Computed variants of an antibody Fv against a YCII-related domain-containing protein

The target is the YCII-related domain-containing protein from Actinomycetes bacterium; the sequence may be one domain of it: MNRTLDEGEAAATMPRFACFLRPPTSDPRPVSAEVLAAHTAYLHQLLADGRLVAAGLLDDPREGLMVFDAVDLEHARAIAAADPAVADGGRQAIVRQWNVEIERSRETTSPT
The starting binder is an antibody Fv, with heavy chain (HC) and light chain (LC), each numbered sequentially from its first residue: VH: EVQLVESGGGLVKPGGSLRLSCAASGYTDDYFSIHWVRQAPGKGLEWIGYITMDLGSPHYNEKFKTRFTISVDKAKNSAYLQMNSLRAEDTAVYYCTRDEGWSFLFDYWGQGTLVTVSS VL: DIQMTQSPSSLSASVGDRVTITCRASEDIYLYLAWYQQKPGKVPKLLIYDADKLETGVPSRFSGTGSGTDYTLTISSLQPEDVATYFCQQRYSMPLTFGQGTKLEIK

Modelled complex:
Amino acid sequence: MNRTLDEGEAAATMPRFACFLRPPTSDPRPVSAEVLAAHTAYLHQLLADGRLVAAGLLDDPREGLMVFDAVDLEHARAIAAADPAVADGGRQAIVRQWNVEIERSRETTSPT
Amino acid sequence: EVQLVESGGGLVKPGGSLRLSCAASGYTDDYFSIHWVRQAPGKGLEWIGYITMDLGSPHYNEKFKTRFTISVDKAKNSAYLQMNSLRAEDTAVYYCTRDEGWSFLFDYWGQGTLVTVSS
Amino acid sequence: DIQMTQSPSSLSASVGDRVTITCRASEDIYLYLAWYQQKPGKVPKLLIYDADKLETGVPSRFSGTGSGTDYTLTISSLQPEDVATYFCQQRYSMPLTFGQGTKLEIK
């Protein structure tokens, strides 16, 4: 089920997306240090804007995962495409909607 | 300008523990990683692991994971290497180095701190 | 783990000589290769990254080439200040690994 939210109708929950960043199979060249710095700055911008949930490397240092909120898949793909590492062509983005159904509970301070 | 200063090296007996510090300065943000790399006398370089300065998420070469712990004190802009159960083969100069943007390229190195493990 | 093997382990050359040092990875690393210089008593210094890109401030007599598993550092005209141990490093996969080093001396 796709959930689309209009910015003018801001809601408490937005669709969540997983974006995998991987080297292109046919051209797995390194991304420059300058592009990686711009990529890191972009992730921190997304965090400051309240869109980014988390980002980090997978068990392969050339691969990353970023999880963020967007109004729909088209918007999520635009966010991914604007990433400097993706725009450079050194990483390709694979964007999937992530329907979170189970999350860890945090400790409660209320006695039962 | 970026500066990294290691401290805490010294002489320790086998089986002992030692904590190394890496003080970082000259940075305008905290989205970089500090790596620990060691060099035994007359030998090559060996990567130990890294920690992200902002989240404090450590990552290890599996060779060291059971004996060494990397941590960060963000308020002091410092990373630490806790070394336990030290052995003679751990004798080395220990460097901290910076990695920006997960490049895994080491463009800034501290001066190193010598750890000697001897009975 | 990806093993990095350098050759030769040491060499002596004269000022003005062309010097080559090789680094072989145990599997393809797709240009994820850096070279470091460590002068006697000094800390390592990044020379070349991504197999062939010179770090800022590195003299143009240094160059890198290679692909797949085989990479080469070249000094086109050896200078006295190039006395150092040279290390390659792969950043293709974890753990990060270095070559054992090549010690370069002047005859």
Every structure and every outcome here is computed, not measured, so any statement about binding is a prediction.

The first variant carries a single mutation, LC Met94 to Phe, in the third CDR loop of the light chain. In the starting design, Met94 rests against target Pro61. With LC Met94 to Phe, this binder is predicted to grip the target better, and the mutation is carried forward into the working design. Phe94 still covers Pro61 and now also reaches target Asp59 and Asp60. A hydrogen bond between LC Tyr92 and target Arg62 disappears, though Tyr92 keeps its backbone bond there. The larger, flat aromatic ring probably covers more of this loop than methionine does, which may outweigh the loss.

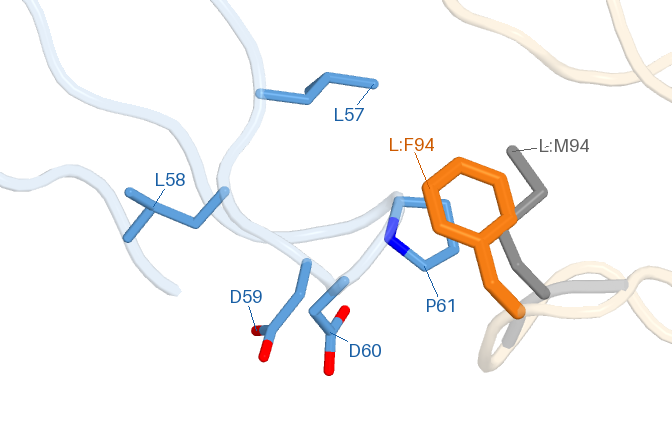
LC Met94 to Phe, with the old side chain in gray, the new one in orange and target residues, including Asp59, Asp60 and Pro61, in blue. Throughout, dashed lines are the polar contacts of just the one model drawn; the text goes by what most predictions agree on, which may be fewer bonds.

The next variant has HC Ser103 to Gln, in the third heavy-chain CDR loop. Ser103 makes only slight contact with target Leu36. The HC Ser103 to Gln variant is predicted to associate with the target about as readily as the working design, which stays as it is. Gln103 does make more contact, lying against target Ala33 and Leu36. A polar side chain probably gains little from two nonpolar neighbors, so the added contact need not add predicted affinity.

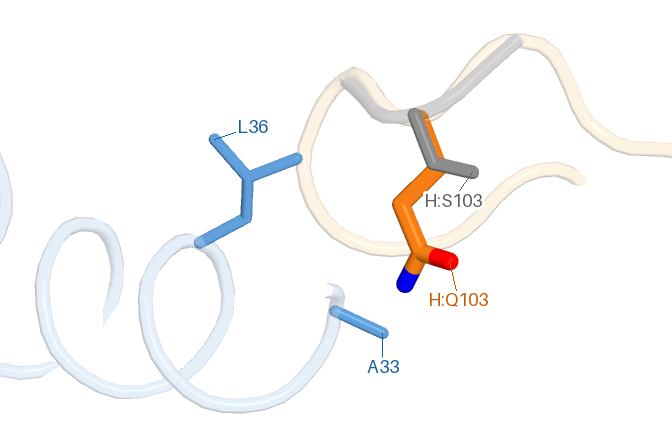
HC Ser103 to Gln beside target Ala33 and Leu36.

Now LC Asp50 to Trp, in the second light-chain CDR loop. Asp50 is a small acidic residue that sits against target Pro30. According to the structural model, LC Asp50 to Trp decreases binding to the target by a wide margin, and the mutation is dropped. The model gives no trustworthy placement for the variant, so its new contacts cannot be read. One plausible reason is size: tryptophan is far bulkier than aspartate and may not fit where the smaller residue does.

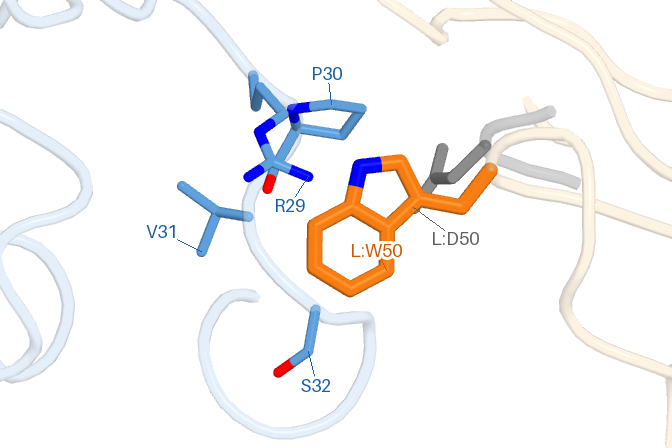
LC Asp50 to Trp, drawn with target Arg29, Pro30, Val31 and Ser32.

Two mutations come together in the next variant: HC Trp102 to Met, in the third heavy-chain CDR loop, and LC Phe94 to Ser. Trp102 packs against target His39, Leu43 and Leu57, while Phe94 covers Asp59, Asp60 and Pro61. Once both mutations are made, the binder is expected to grip the target far more loosely than the working design does, so neither is kept. No reliable pose comes out. Both changes give up a large aromatic side chain, which is a likely cause, but the pair cannot show which loss matters more.

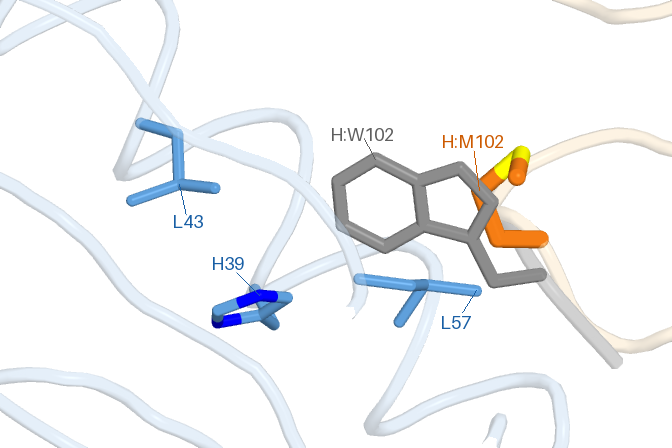
HC Trp102 to Met, drawn with target His39, Leu43 and Leu57.

Next, three mutations at once: HC Tyr31 to Asn in the first heavy-chain CDR loop, LC Tyr92 to Gly and LC Phe94 to Ser. Tyr31 lies against target His44. Tyr92 packs on target Arg62 and bonds to it through its backbone. Phe94 has the contacts already described. With these three mutations, this binder is predicted to grip the target much worse, and the working design stands. The interface is not confidently placed. Three aromatic rings are lost together, which probably strips away much of the packing, though no single mutation can be blamed.

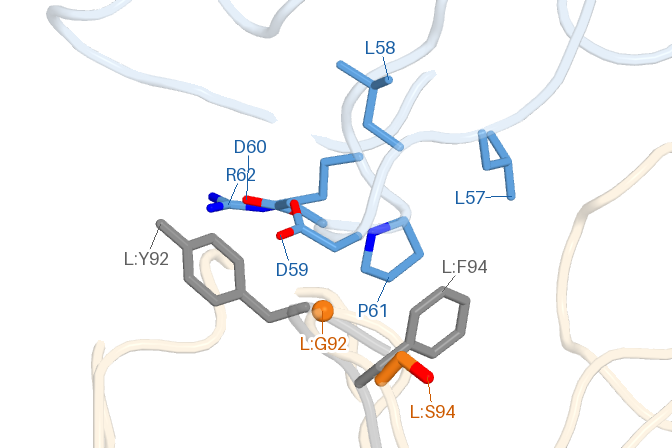
LC Tyr92 to Gly and LC Phe94 to Ser, drawn with target residues including Asp59, Asp60, Pro61 and Arg62.

A gentler exchange follows: LC Leu31 to Ile, in the first light-chain CDR loop. Leu31 packs on target Arg29 and Pro30. The LC Leu31 to Ile variant is predicted to associate with the target about as readily as the working design, which is left unchanged. Ile31 touches the same two residues. The two side chains are equal in size and both nonpolar, so a near-identical result is unsurprising.

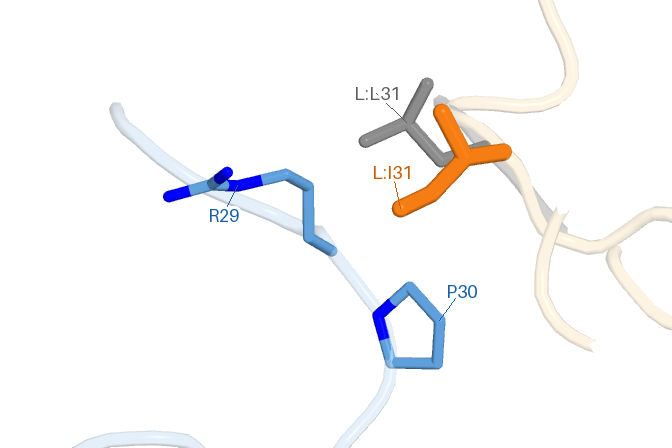
LC Leu31 to Ile beside target Arg29 and Pro30.

The next variant combines HC Phe104 to Leu, LC Leu31 to Asp and LC Tyr92 to His. Phe104, in the third heavy-chain CDR loop, packs on target Leu57 and Pro61; Leu31 touches Arg29 and Pro30; Tyr92 packs on Arg62 and holds it by a backbone hydrogen bond. According to the structural model, the three mutations together increase binding to the target, and all three join the working design. Leu104 keeps both of its predecessor's contacts. Asp31 sits on Arg29, and His92 keeps the earlier contacts with Arg62 while adding another hydrogen bond. Two contacts go: HC Trp102 with His39, and LC Phe94 with Asp60. An acid beside Arg29 and the extra bond to Arg62 both suit a basic surface and may account for the gain, but the shares are not separated.

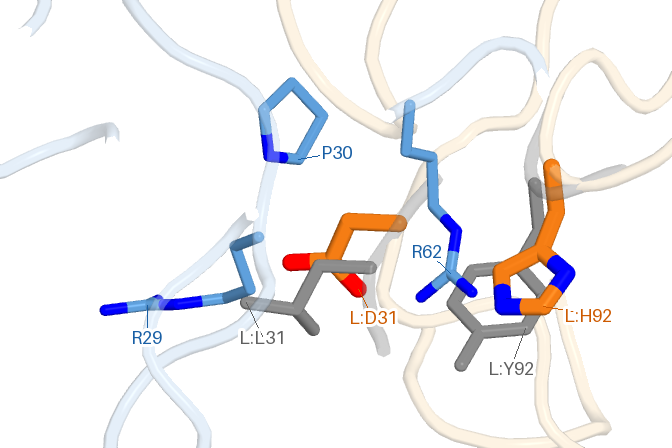
LC Leu31 to Asp and LC Tyr92 to His, drawn with target Arg29, Pro30 and Arg62.

HC Leu104 to Thr is tried alone. Leu104 packs on target Leu57 and Pro61. Once HC Leu104 to Thr is made, the binder is expected to grip the target more loosely than the working design does, and leucine is retained. Thr104 loses Leu57 and keeps only a faint contact with Pro61; LC Phe94 regains Asp60, evidently without making up the difference. Threonine is smaller and more polar, which probably suits this nonpolar patch less well.

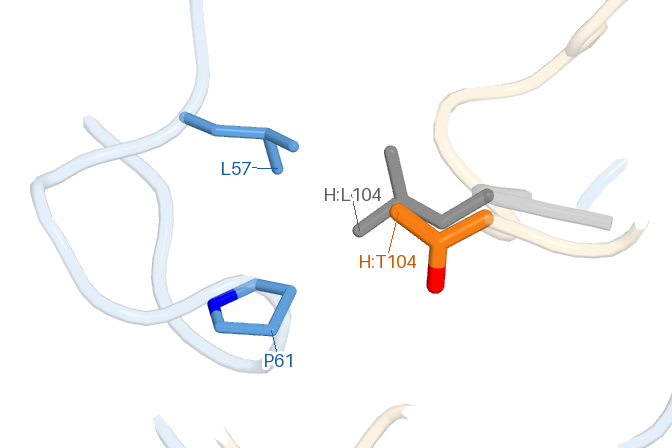
HC Leu104 to Thr beside target Leu57 and Pro61.

Another single mutation, LC Tyr30 to Arg, falls in the first light-chain CDR loop, where Tyr30 packs on target Pro28. With LC Tyr30 to Arg, this binder is predicted to grip the target worse, so tyrosine stays. Arg30 still touches Pro28, but the neighboring LC Tyr32 loses its hydrogen bond to the backbone of target Arg29. Adding a positive charge near a surface that already carries arginines is probably unfavorable.

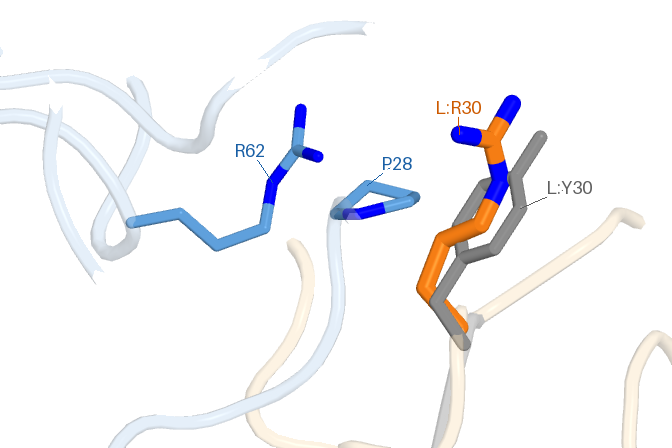
LC Tyr30 to Arg, drawn with target Pro28 and Arg62.

Three mutations follow together: HC Gly101 to Lys, HC Ser103 to Asn and LC Tyr32 to Phe. Gly101 grazes target Leu36 and Thr40, and Ser103 grazes Leu36. Tyr32 does more: it packs on Arg29, Pro30 and Arg62, and hydrogen-bonds to the backbones of Pro28 and Arg29 and to Arg91. The variant with all three is predicted to associate with the target much less readily than the working design, and none is adopted. Lys101 makes only light contacts, now including Ala33; Asn103 packs on Leu36; LC Asp31 gains Pro30. Phe32 keeps the packing but loses every hydrogen bond, as expected without tyrosine's hydroxyl. That loss is a likely contributor, though the heavy-chain changes may share in the result.

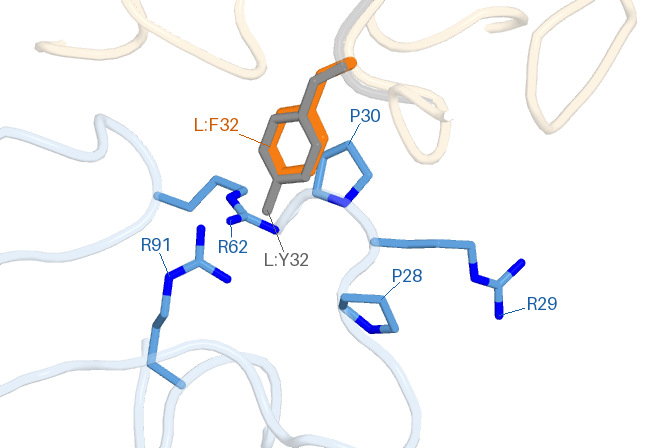
LC Tyr32 to Phe, drawn with target Pro28, Arg29, Pro30, Arg62 and Arg91.

The next pair is HC Tyr31 to His and LC Ser93 to Asn. Tyr31 packs on target His44, while Ser93, in the third light-chain CDR loop, only skims Pro61. According to the structural model, this pair decreases binding to the target strongly, and the working design is unchanged. The variant has no dependable pose, so the contacts do not explain the drop, and the two effects cannot be told apart.

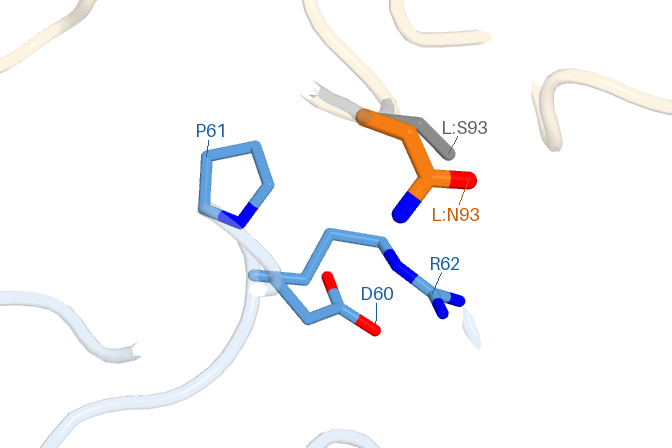
LC Ser93 to Asn, with the variant laid onto the earlier design's pose, near target Asp60, Pro61 and Arg62.

Another pair joins HC Tyr50 to Ile, in the second heavy-chain CDR loop, with LC Tyr32 to Leu. Tyr50 has only marginal contact with target Leu57; Tyr32 has the packing and hydrogen bonds listed above. Once both are made, the binder is expected to grip the target far more loosely than the working design does, and both tyrosines remain. The placement is again uncertain. Leucine cannot make a side-chain hydrogen bond, so losing those of Tyr32 is a reasonable suspect, with the part played by Ile50 unknown.

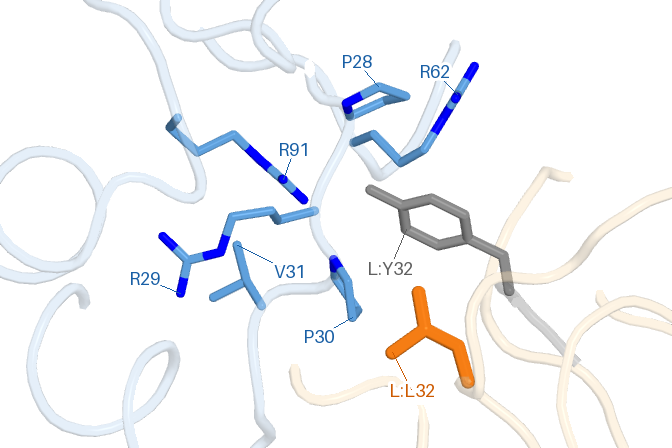
LC Tyr32 to Leu, drawn with target residues including Pro28, Arg29, Arg62 and Arg91.

LC His92 to Lys and LC Phe94 to Leu are tested together. His92 packs on target Arg62 and hydrogen-bonds to it, by its backbone and otherwise; Phe94 packs on Asp59 and Pro61. With these two mutations, this binder is predicted to grip the target worse, and neither is kept. Lys92 still packs on Arg62 but loses the hydrogen bonds and brings a like charge close. Leu94 retains only Pro61. Charge repulsion and the smaller side chain may both contribute.

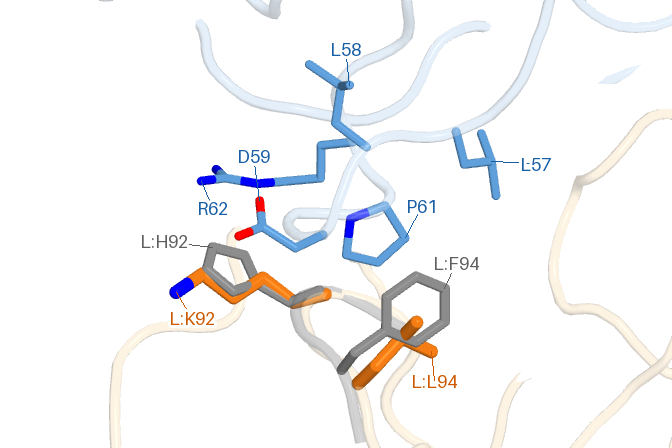
LC His92 to Lys and LC Phe94 to Leu, drawn with target residues including Asp59, Pro61 and Arg62.

Three mutations come next: HC Pro58 to Thr in the second heavy-chain CDR loop, LC His92 to Tyr and LC Phe94 to Ser. Pro58 has no lasting contact with the target; His92 and Phe94 hold Arg62, and Asp59 with Pro61, as before. This triple variant is predicted to associate with the target far less readily than the working design, which is kept. No pose is reliable enough to show new contacts. Losing the aromatic ring at position 94 is a possible cause, but the mutations are not isolated.

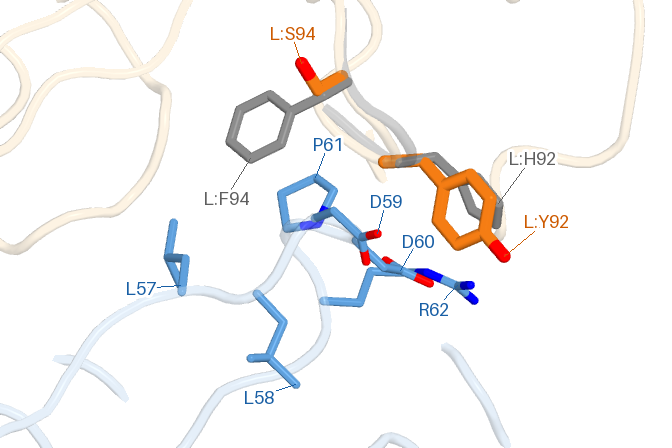
LC His92 to Tyr and LC Phe94 to Ser, with the variant laid onto the earlier design's pose, near target residues including Asp59, Pro61 and Arg62.

The following variant pairs HC Pro58 to Thr with HC Asp99 to Ser, the latter in the third heavy-chain CDR loop. Neither old residue steadily touches the target. According to the structural model, the pair increases binding to the target, and both mutations enter the working design. Thr58 and Ser99 make no steady contact either. Instead, HC Tyr31 gains Thr40, HC His59 gains Asp59 and HC Trp102 regains His39. The benefit therefore appears indirect; the contacts do not reveal how it arises or which mutation matters.

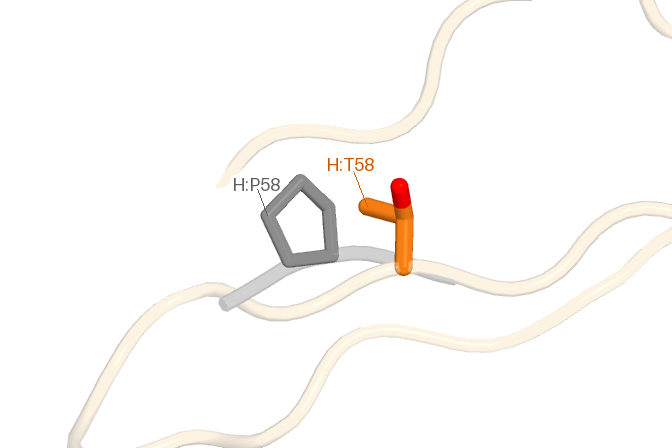
HC Pro58 to Thr, with no target residue close enough to be drawn.

That working design is the best overall, and its predicted binding is far better than the starting design's: VH: EVQLVESGGGLVKPGGSLRLSCAASGYTDDYFSIHWVRQAPGKGLEWIGYITMDLGSTHYNEKFKTRFTISVDKAKNSAYLQMNSLRAEDTAVYYCTRSEGWSLLFDYWGQGTLVTVSS VL: DIQMTQSPSSLSASVGDRVTITCRASEDIYDYLAWYQQKPGKVPKLLIYDADKLETGVPSRFSGTGSGTDYTLTISSLQPEDVATYFCQQRHSFPLTFGQGTKLEIK

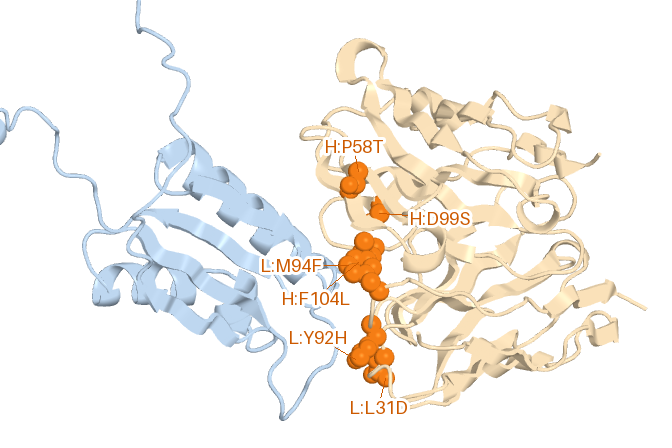
The whole final complex, with the target in pale blue, the binder in pale orange and the side chains that differ from the start as orange spheres.

For this target, the predictions favor a broad aromatic and nonpolar core flanked by polar contacts to arginines. HC Trp102 spans target His39, Leu43, Ala55, Gly56, Leu57 and Gly64, and HC Tyr31 covers Thr40 and His44; replacing either coincides with large predicted losses, though always alongside other mutations. HC position 104 wants a nonpolar side chain on Leu57 and Pro61: leucine is favored over threonine in a direct comparison. LC position 94 favors phenylalanine over methionine, while serine and leucine appear only in weaker combinations.

Around the arginines, LC Tyr32 offers both packing and hydrogen bonds, and both combinations that replace it are predicted to be far worse. LC His92 suits Arg62, whereas lysine there adds a like charge. LC Asp31 sits well beside Arg29, although its own contribution is not isolated. The predictions advise against arginine at LC 30 and bulky tryptophan at LC 50. HC 103 tolerates glutamine without gain. Finally, HC Thr58 and Ser99 are favored as a pair, a reminder that residues away from the target can still matter.